# Side-chain swaps in a minibinder against a putative pterin-4-alpha-carbinolamine dehydratase

The surface covered by the modelled binder was a largely helical face of a putative pterin-4-alpha-carbinolamine dehydratase from Gammaproteobacteria. It mixed aliphatic and aromatic side chains with polar and charged ones, and extended into neighbouring loops.

Target sequence: MTDLADRKCKNCEKDAIALNQNEIKSFLNSVNAEWQLVENGKSIKRAFKFPVYSRTIAFVNAVAWIATEEAHHPEMTIGYNYCEVSYSTHSINALTENDFICAAKIDLLVN

Starting sequence of the 66-residue helical minibinder: MDEKERFEELIELFKKYQRELNDDGNEGLLIIAETILEDADDEDIDDFEWLLERIIRLMERRLRRN

Co-folded model of the target and the binder:
């Protein structure tokens, strides 16, 4: 679990397997504590705050880069000084390992 | 070193690693970075330099595992 950010998202979203509660709990311990389980356990979400718009947009572009590299894309809500990133595996309306791999990579952008 | 020169060096390093990762489809960040280099104030360069350094670290982690 310590190397979650080093993993590659799996390219099998149509055949994706939903994580069970124990797996979700374990993965949540491997990402930043600010990631919150939401939508009855079907999504994770973290809000990121920045001092200025240009820093916010730089972060947004870095997240977009990660999402494109992994072929696994978040929903983002972007304001002047914040970005809220939400991950779920939409094809199965549940969480998969890919959601947490991407969360871990995003954590490294701000550490 | 001039801040603009440092940013140019990071862009070239990003290009190098993108080729080594063989990911031609992920060019959006490069287009933005080159636009920033051409037109932006020093503040915008600093913010995108911060970004590029972190992306380069992620690329290096992936290359070490391959």
């Amino acid at each position: 679990m310590t190397d979650l950010a080093d993993r590659k998202c799996k390219n099998c979203e149509k055949d994706a397997i939903a994580l069970n509660q124990n797996e979700i709990k374990s993965f949540l311990n491997s990402v930043n504590a600010e990631w919150q389980l939401v939508e009855n356990g079907k999504s994770i979400k973290r809000a990121f705050k920045f001092p200025v718009y240009s820093r916010t947009i730089a972060f947004v572009n870095a997240v977009a880069w990660i999402a494109t590299e992994e072929a696994h894309h978040p929903e983002m809500t972007i304001g002047y000084n914040y970005c809220e990133v939400s991950y779920s595996t939409h094809s199965i309306n549940a969480l998969t390992e890919n959601d947490f791999i991407c969360a871990a990579k995003i954590d490294l952008l701000v550490n | 070193m001039d801040e603009k020169e440092r940013f140019e060096e990071l862009i070239e390093l990003f290009k190098k690693y993108q080729r080594e990762l063989n990911d031609d489809g992920n060019e959006g960040l490069l287009i933005i970075a080159e636009t920033i280099l051409e037109d932006a104030d020093d503040e915008d360069i600093d913010d995108f330099e911060w970004l590029l350094e972190r992306i380069i670290r992620l690329m290096e982690r992936r290359l070490r595992r391959n």

All structures and outcomes described here came from computational prediction and assessment of the interface, not from measurement. Each mutant was made from the incumbent, the best design up to that point, and was compared with it. Swaps always refer to binder positions.

## I55Y

Replacing I55 in binder helix 3 with tyrosine was predicted to impair binding. The swap exchanged a branched aliphatic side chain for a larger aromatic one. Neither the starting design nor the mutant could be placed reliably on the target, so contacts could not explain the loss.

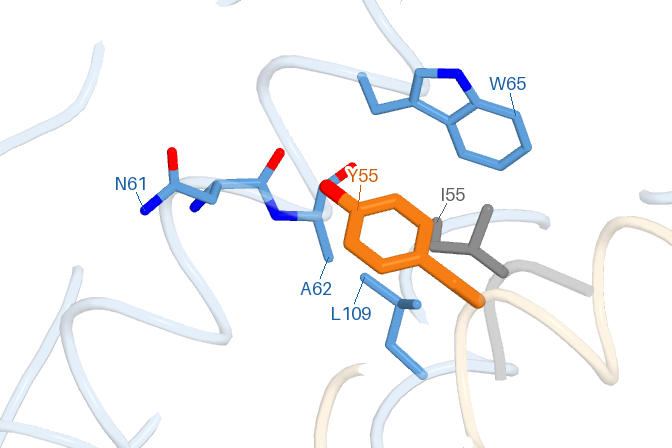
Close-up of I55Y, with the old side chain in gray, the new one in orange, and target residues N61, A62, W65 and L109 in blue. The close-ups each come from a single predicted structure, whose polar contacts are dashed; the text counts only contacts that most of the models share.

## L29V

L29V, in helix 2, left predicted binding about the same. Valine kept the position hydrophobic while shortening its reach, but the binding mode remained uncertain. The starting design stayed the incumbent.

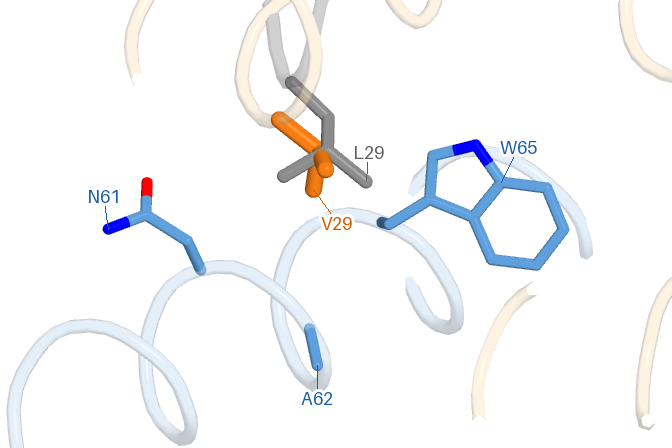
L29V is shown with target residues N61, A62 and W65.

## I55E

The I55E mutant was a poorer predicted binder than the starting design and was discarded. Glutamate put a negative charge in place of a hydrocarbon side chain in helix 3. Burying a charge is generally costly, although without a trustworthy model of either complex the cause remained open.

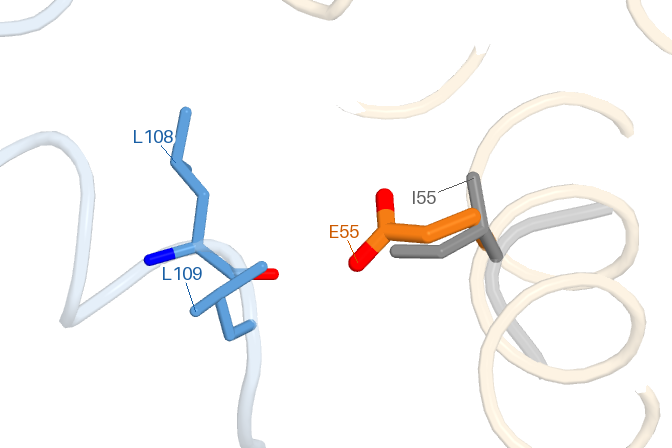
I55E is shown near target L108 and L109, with the old binder laid onto the new pose.

## M59Y

Swapping M59 in helix 3 for tyrosine gave a predicted loss. A rigid ring replaced a flexible side chain, but the binder's placement was again too uncertain to tie the result to any contact. The swap was not kept.

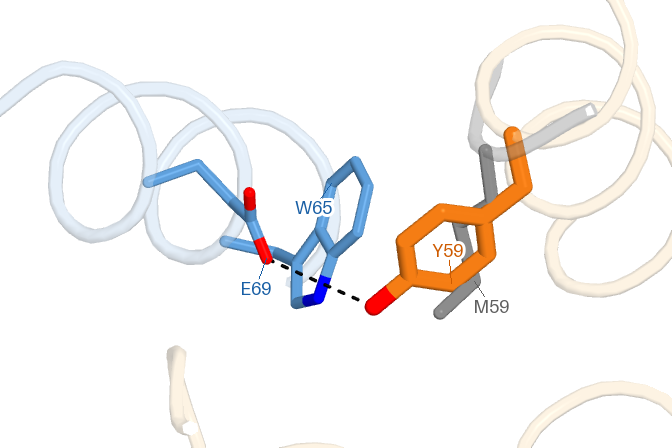
M59Y is shown beside target W65 and E69.

## L51I

L51I, in helix 3, was predicted to improve binding greatly. Whereas the leucine version had no dependable orientation on the target, the mutant settled with I51 against target A58, F59, A62 and L109. Leucine and isoleucine are equal in size, but isoleucine branches closer to the backbone, and that shape may have fitted this hydrophobic patch better. The mutant became the incumbent.

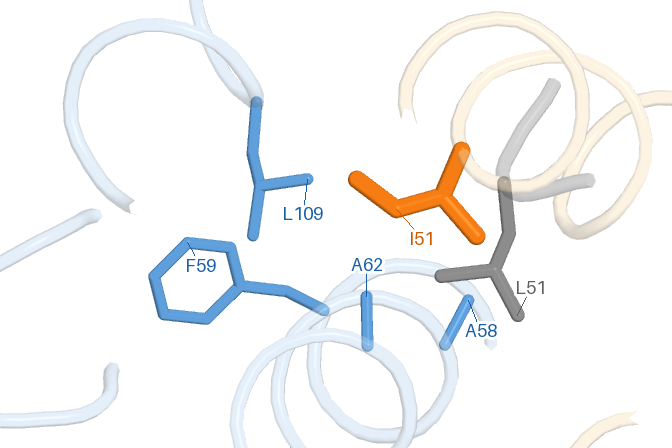
L51I is shown with target residues A58, F59, A62 and L109.

## R61L

In the L51I background, R61L produced a predicted loss and was not retained. Binder R61, in helix 3, had formed a salt bridge with target D6 while resting against target L108. Leucine only grazed those residues, suggesting that the site favored both the reach and the positive charge of arginine.

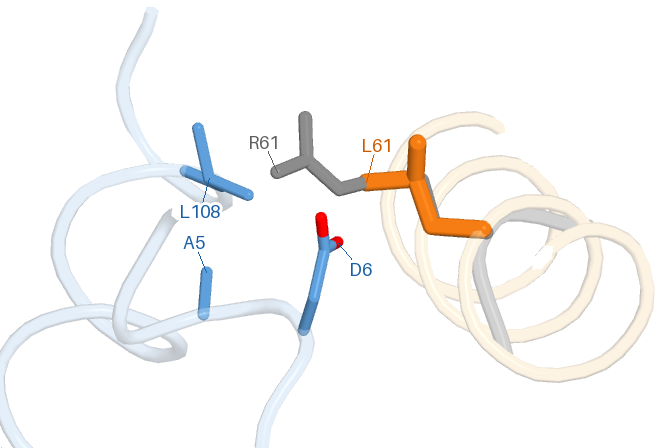
R61L is shown near target A5, D6 and L108.

## R61W

Tryptophan at binder position 61 also made a poorer predicted binder. It preserved the packing on target L108 but could not form the salt bridge to target D6, and binder R65 lost its contact with D6 as well. Together with R61L, this suggested that hydrophobic contact did not compensate for the charge pair. R61 stayed.

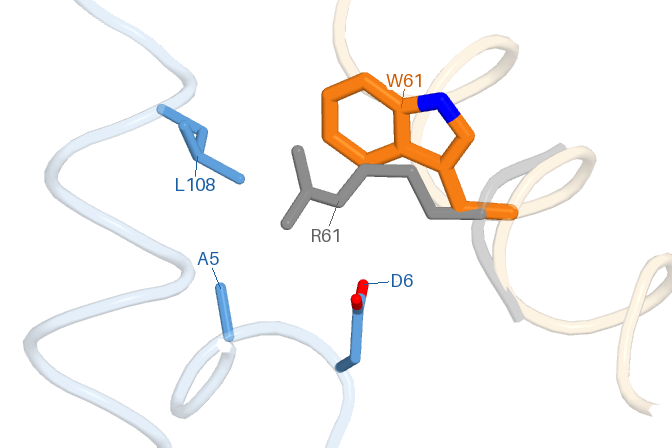
R61W is shown with target residues A5, D6 and L108.

## Q18N

Q18N, in helix 1, caused a large predicted loss and was rejected. Binder Q18 had made a hydrogen bond to target W65, whereas the mutant could no longer be positioned with confidence. Asparagine carries the same amide on a chain shorter by one methylene, so it may have been unable to reach its partner.

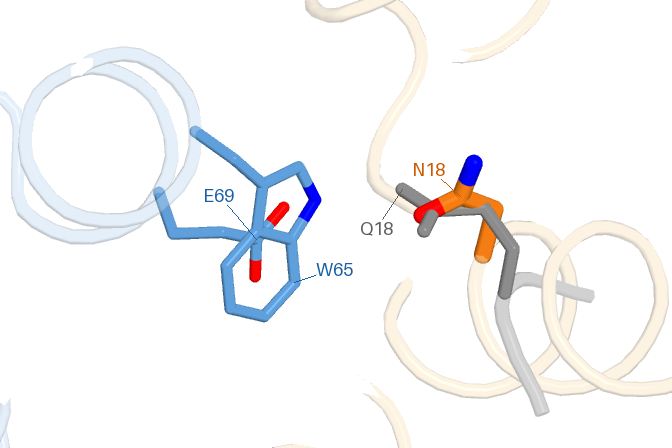
Q18N is shown beside target W65 and E69.

## I32L

Predicted binding was essentially unchanged by I32L in helix 2. Both isomers lay against target N61. Elsewhere, binder R54 gained a hydrogen bond to target N111, and binder R65 lost its packing on target D6. Branching appeared to matter less here than at position 51, and the incumbent stood.

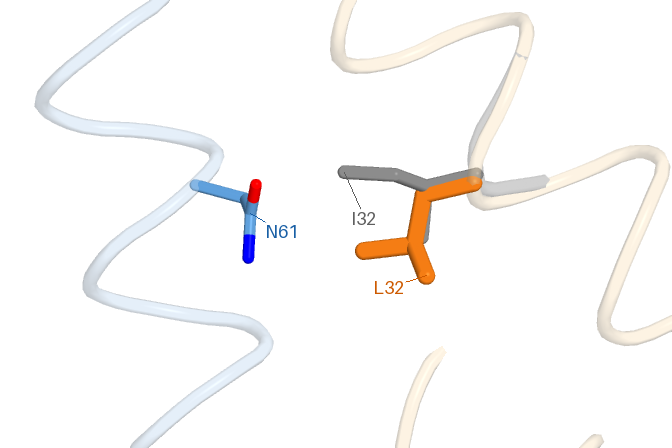
I32L is shown with target N61.

## F14A

Truncating F14 in helix 1 to alanine was predicted to impair binding severely. The phenyl ring had rested on target W65, and without it no reliable binding mode emerged. Alanine probably left that packing unfilled, and may also have weakened the binder's own helical core. F14 was retained.

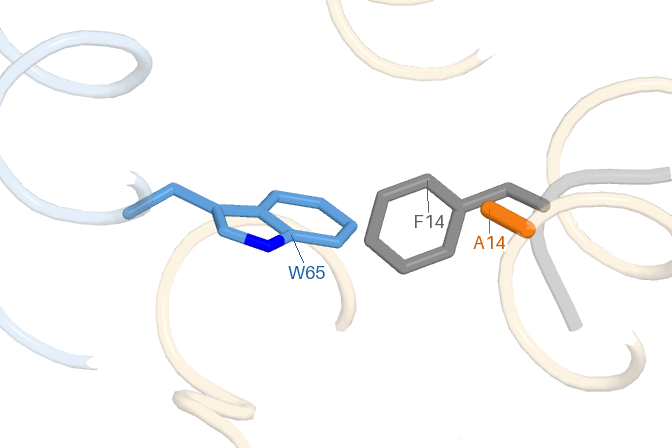
F14A is shown beside target W65.

## F14M

The F14M mutant was a far poorer predicted binder than the incumbent and was set aside. In place of a defined contact between binder F14 and target W65, it gave an uncertain complex. Because methionine is sizeable and hydrophobic, this result and F14A pointed to a need for the flat, rigid bulk of a ring.

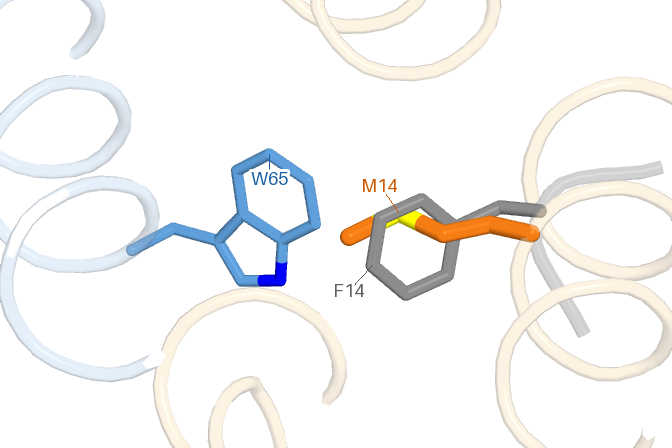
F14M is shown with target W65.

## I32V

I32V made no appreciable difference to predicted binding and was not adopted. Isoleucine had packed against target N61, which the shorter valine scarcely reached. With leucine also tolerated, close packing from this helix 2 position seemed to contribute little.

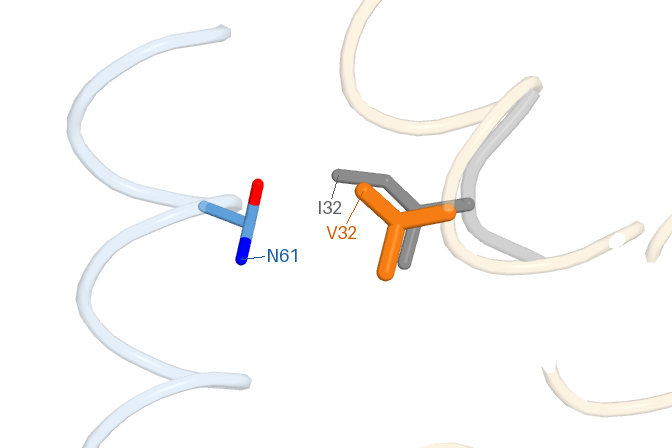
I32V is shown near target N61.

## D47S

D47S, in helix 3, brought a large predicted gain. Aspartate had packed against target S54 and R55, with a hydrogen bond to S54 and a salt bridge to R55. Serine kept the packing and the S54 bond, but exchanged the salt bridge for a hydrogen bond to the R55 backbone. Binder E43 also gained packing on target V52 and S54 and a hydrogen bond to S54.

The smaller side chain may have let this part of the helix sit closer to the target, outweighing the lost charge pair. L51I+D47S became the incumbent.

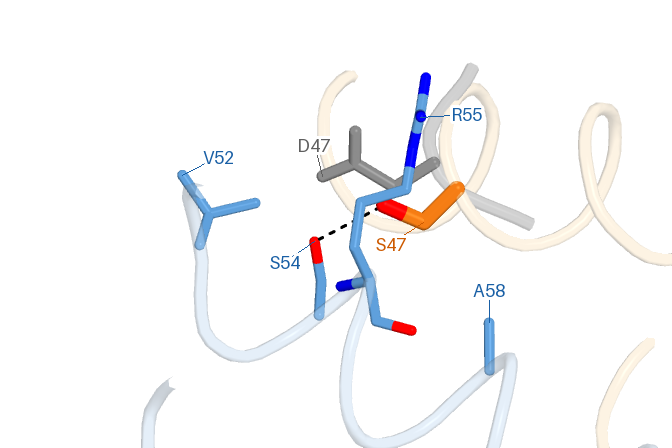
D47S is shown with target residues V52, S54, R55 and A58.

## N26S

Adding N26S to L51I+D47S was predicted to impair binding. Binder N26, in the loop between helices 1 and 2, had packed on target W65 and T68 and formed hydrogen bonds to the W65 backbone and to target E69. Serine merely brushed W65.

Binder F14 and Q18 also lost their contacts with W65, and binder L29 its contact with target N61. New contacts from binder D23 and L58 to W65 apparently did not make up the difference. N26 was kept.

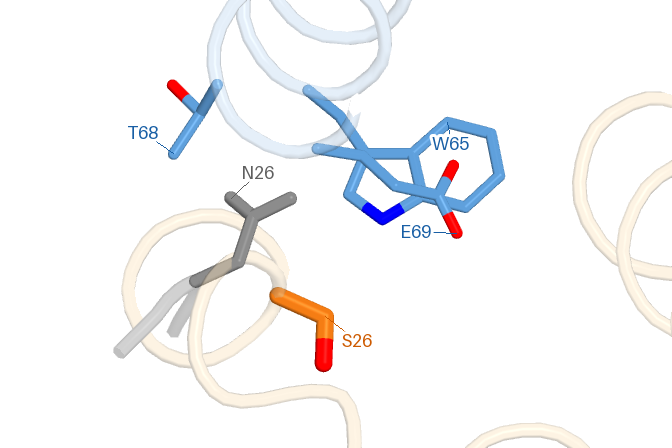
N26S is shown beside target W65, T68 and E69.

## F48Y

F48Y, in helix 3, was about neutral for predicted binding. Phenylalanine had lain against target I57 and A58. Tyrosine kept the A58 contact, gave up I57 and formed a hydrogen bond to target N61, which in turn lost its contact with binder L29. The polar gain may have offset the lost packing. The incumbent was unchanged.

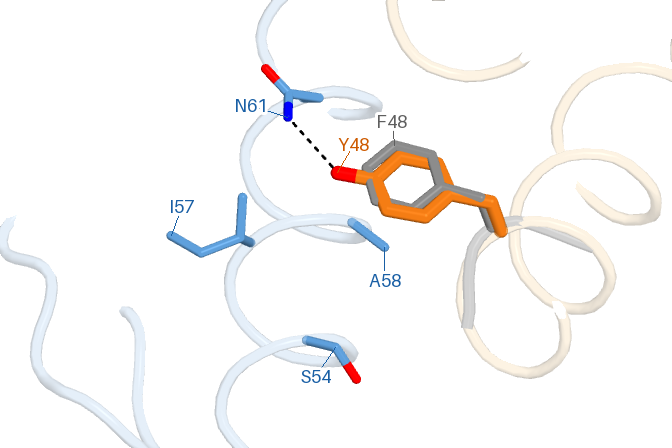
F48Y is shown with target residues S54, I57, A58 and N61.

## I55M

I55M led to a large predicted loss and was dropped. Binder I55 had packed against target A62, W65 and L109, but methionine no longer touched L109. Although binder L58 picked up contacts with W65 and L109, binder Q18 and L29 lost theirs with W65, and binder I32 left target N61.

An unbranched side chain in helix 3 thus seemed to disturb the seating of the other helices. Tyrosine and glutamate had also been unfavorable in the starting background, consistent with a preference for a compact, branched hydrophobic residue.

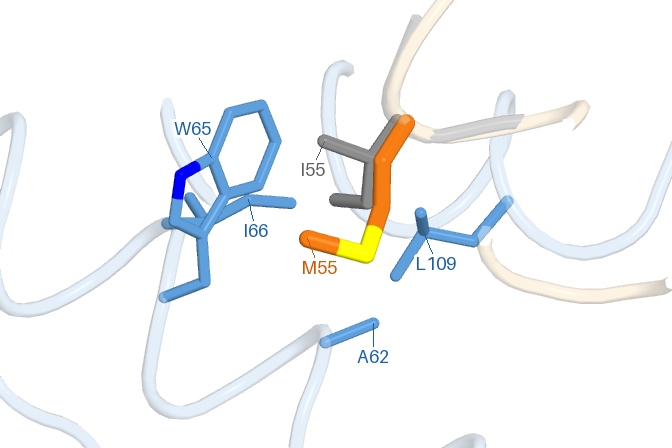
I55M is shown with target A62, W65, I66 and L109.

## N26L

With leucine in place of loop residue N26, the design was a much poorer predicted binder. Leucine maintained the packing on target W65 and T68 but could not supply the hydrogen bonds to the W65 backbone and target E69. Hydrogen bonds from binder Q18 to W65 and from binder E43 to target S54 also disappeared, as did packing of binder I32 on target N61.

Serine had offered polarity without reach, and leucine offered size without polarity, so the position probably needed both. The swap was not carried forward.

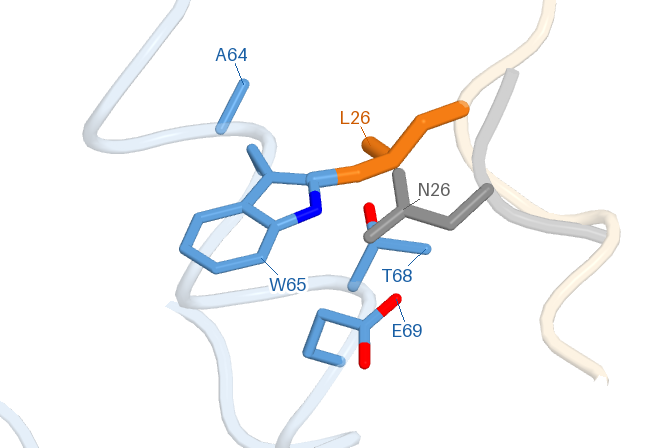
N26L is shown near target A64, W65, T68 and E69.

## L51I+D47S

The best design overall carried L51I+D47S. It was a far better predicted binder than the starting design, and its interface was modelled with confidence.

Final sequence: MDEKERFEELIELFKKYQRELNDDGNEGLLIIAETILEDADDEDIDSFEWILERIIRLMERRLRRN

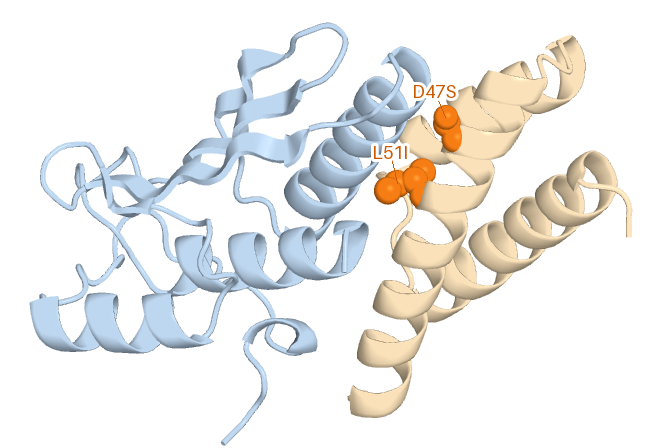
The whole final complex is shown with the target in pale blue, the binder in pale orange, and the side chains changed by L51I+D47S as orange spheres.

## What the predictions favored against this target

The predictions favored a helix laid along the target's hydrophobic patch, with isoleucine at binder position 51 against target A58, F59, A62 and L109, and at position 55 against target A62, W65 and L109. Shape appeared critical, since even leucine at 51 or methionine at 55 fared much worse.

Target W65 was the other focus. The preferred binder surrounded it with an aromatic ring at 14, a long amide at 18 and a loop asparagine at 26 that both packed and formed hydrogen bonds. Binder L29 and M59 added further packing.

At the edges, the models favored a small polar serine at binder position 47, beside target S54 and R55, and a long, positive arginine at 61, which paired with target D3 and D6 in the final complex. Binder positions 32 and 48 tolerated the conservative swaps tried.

The changes to avoid, by these predictions, were shortening the amides around target W65, removing the ring at binder position 14, making 26 or 61 hydrophobic, and putting an aromatic, acidic or unbranched side chain at 55.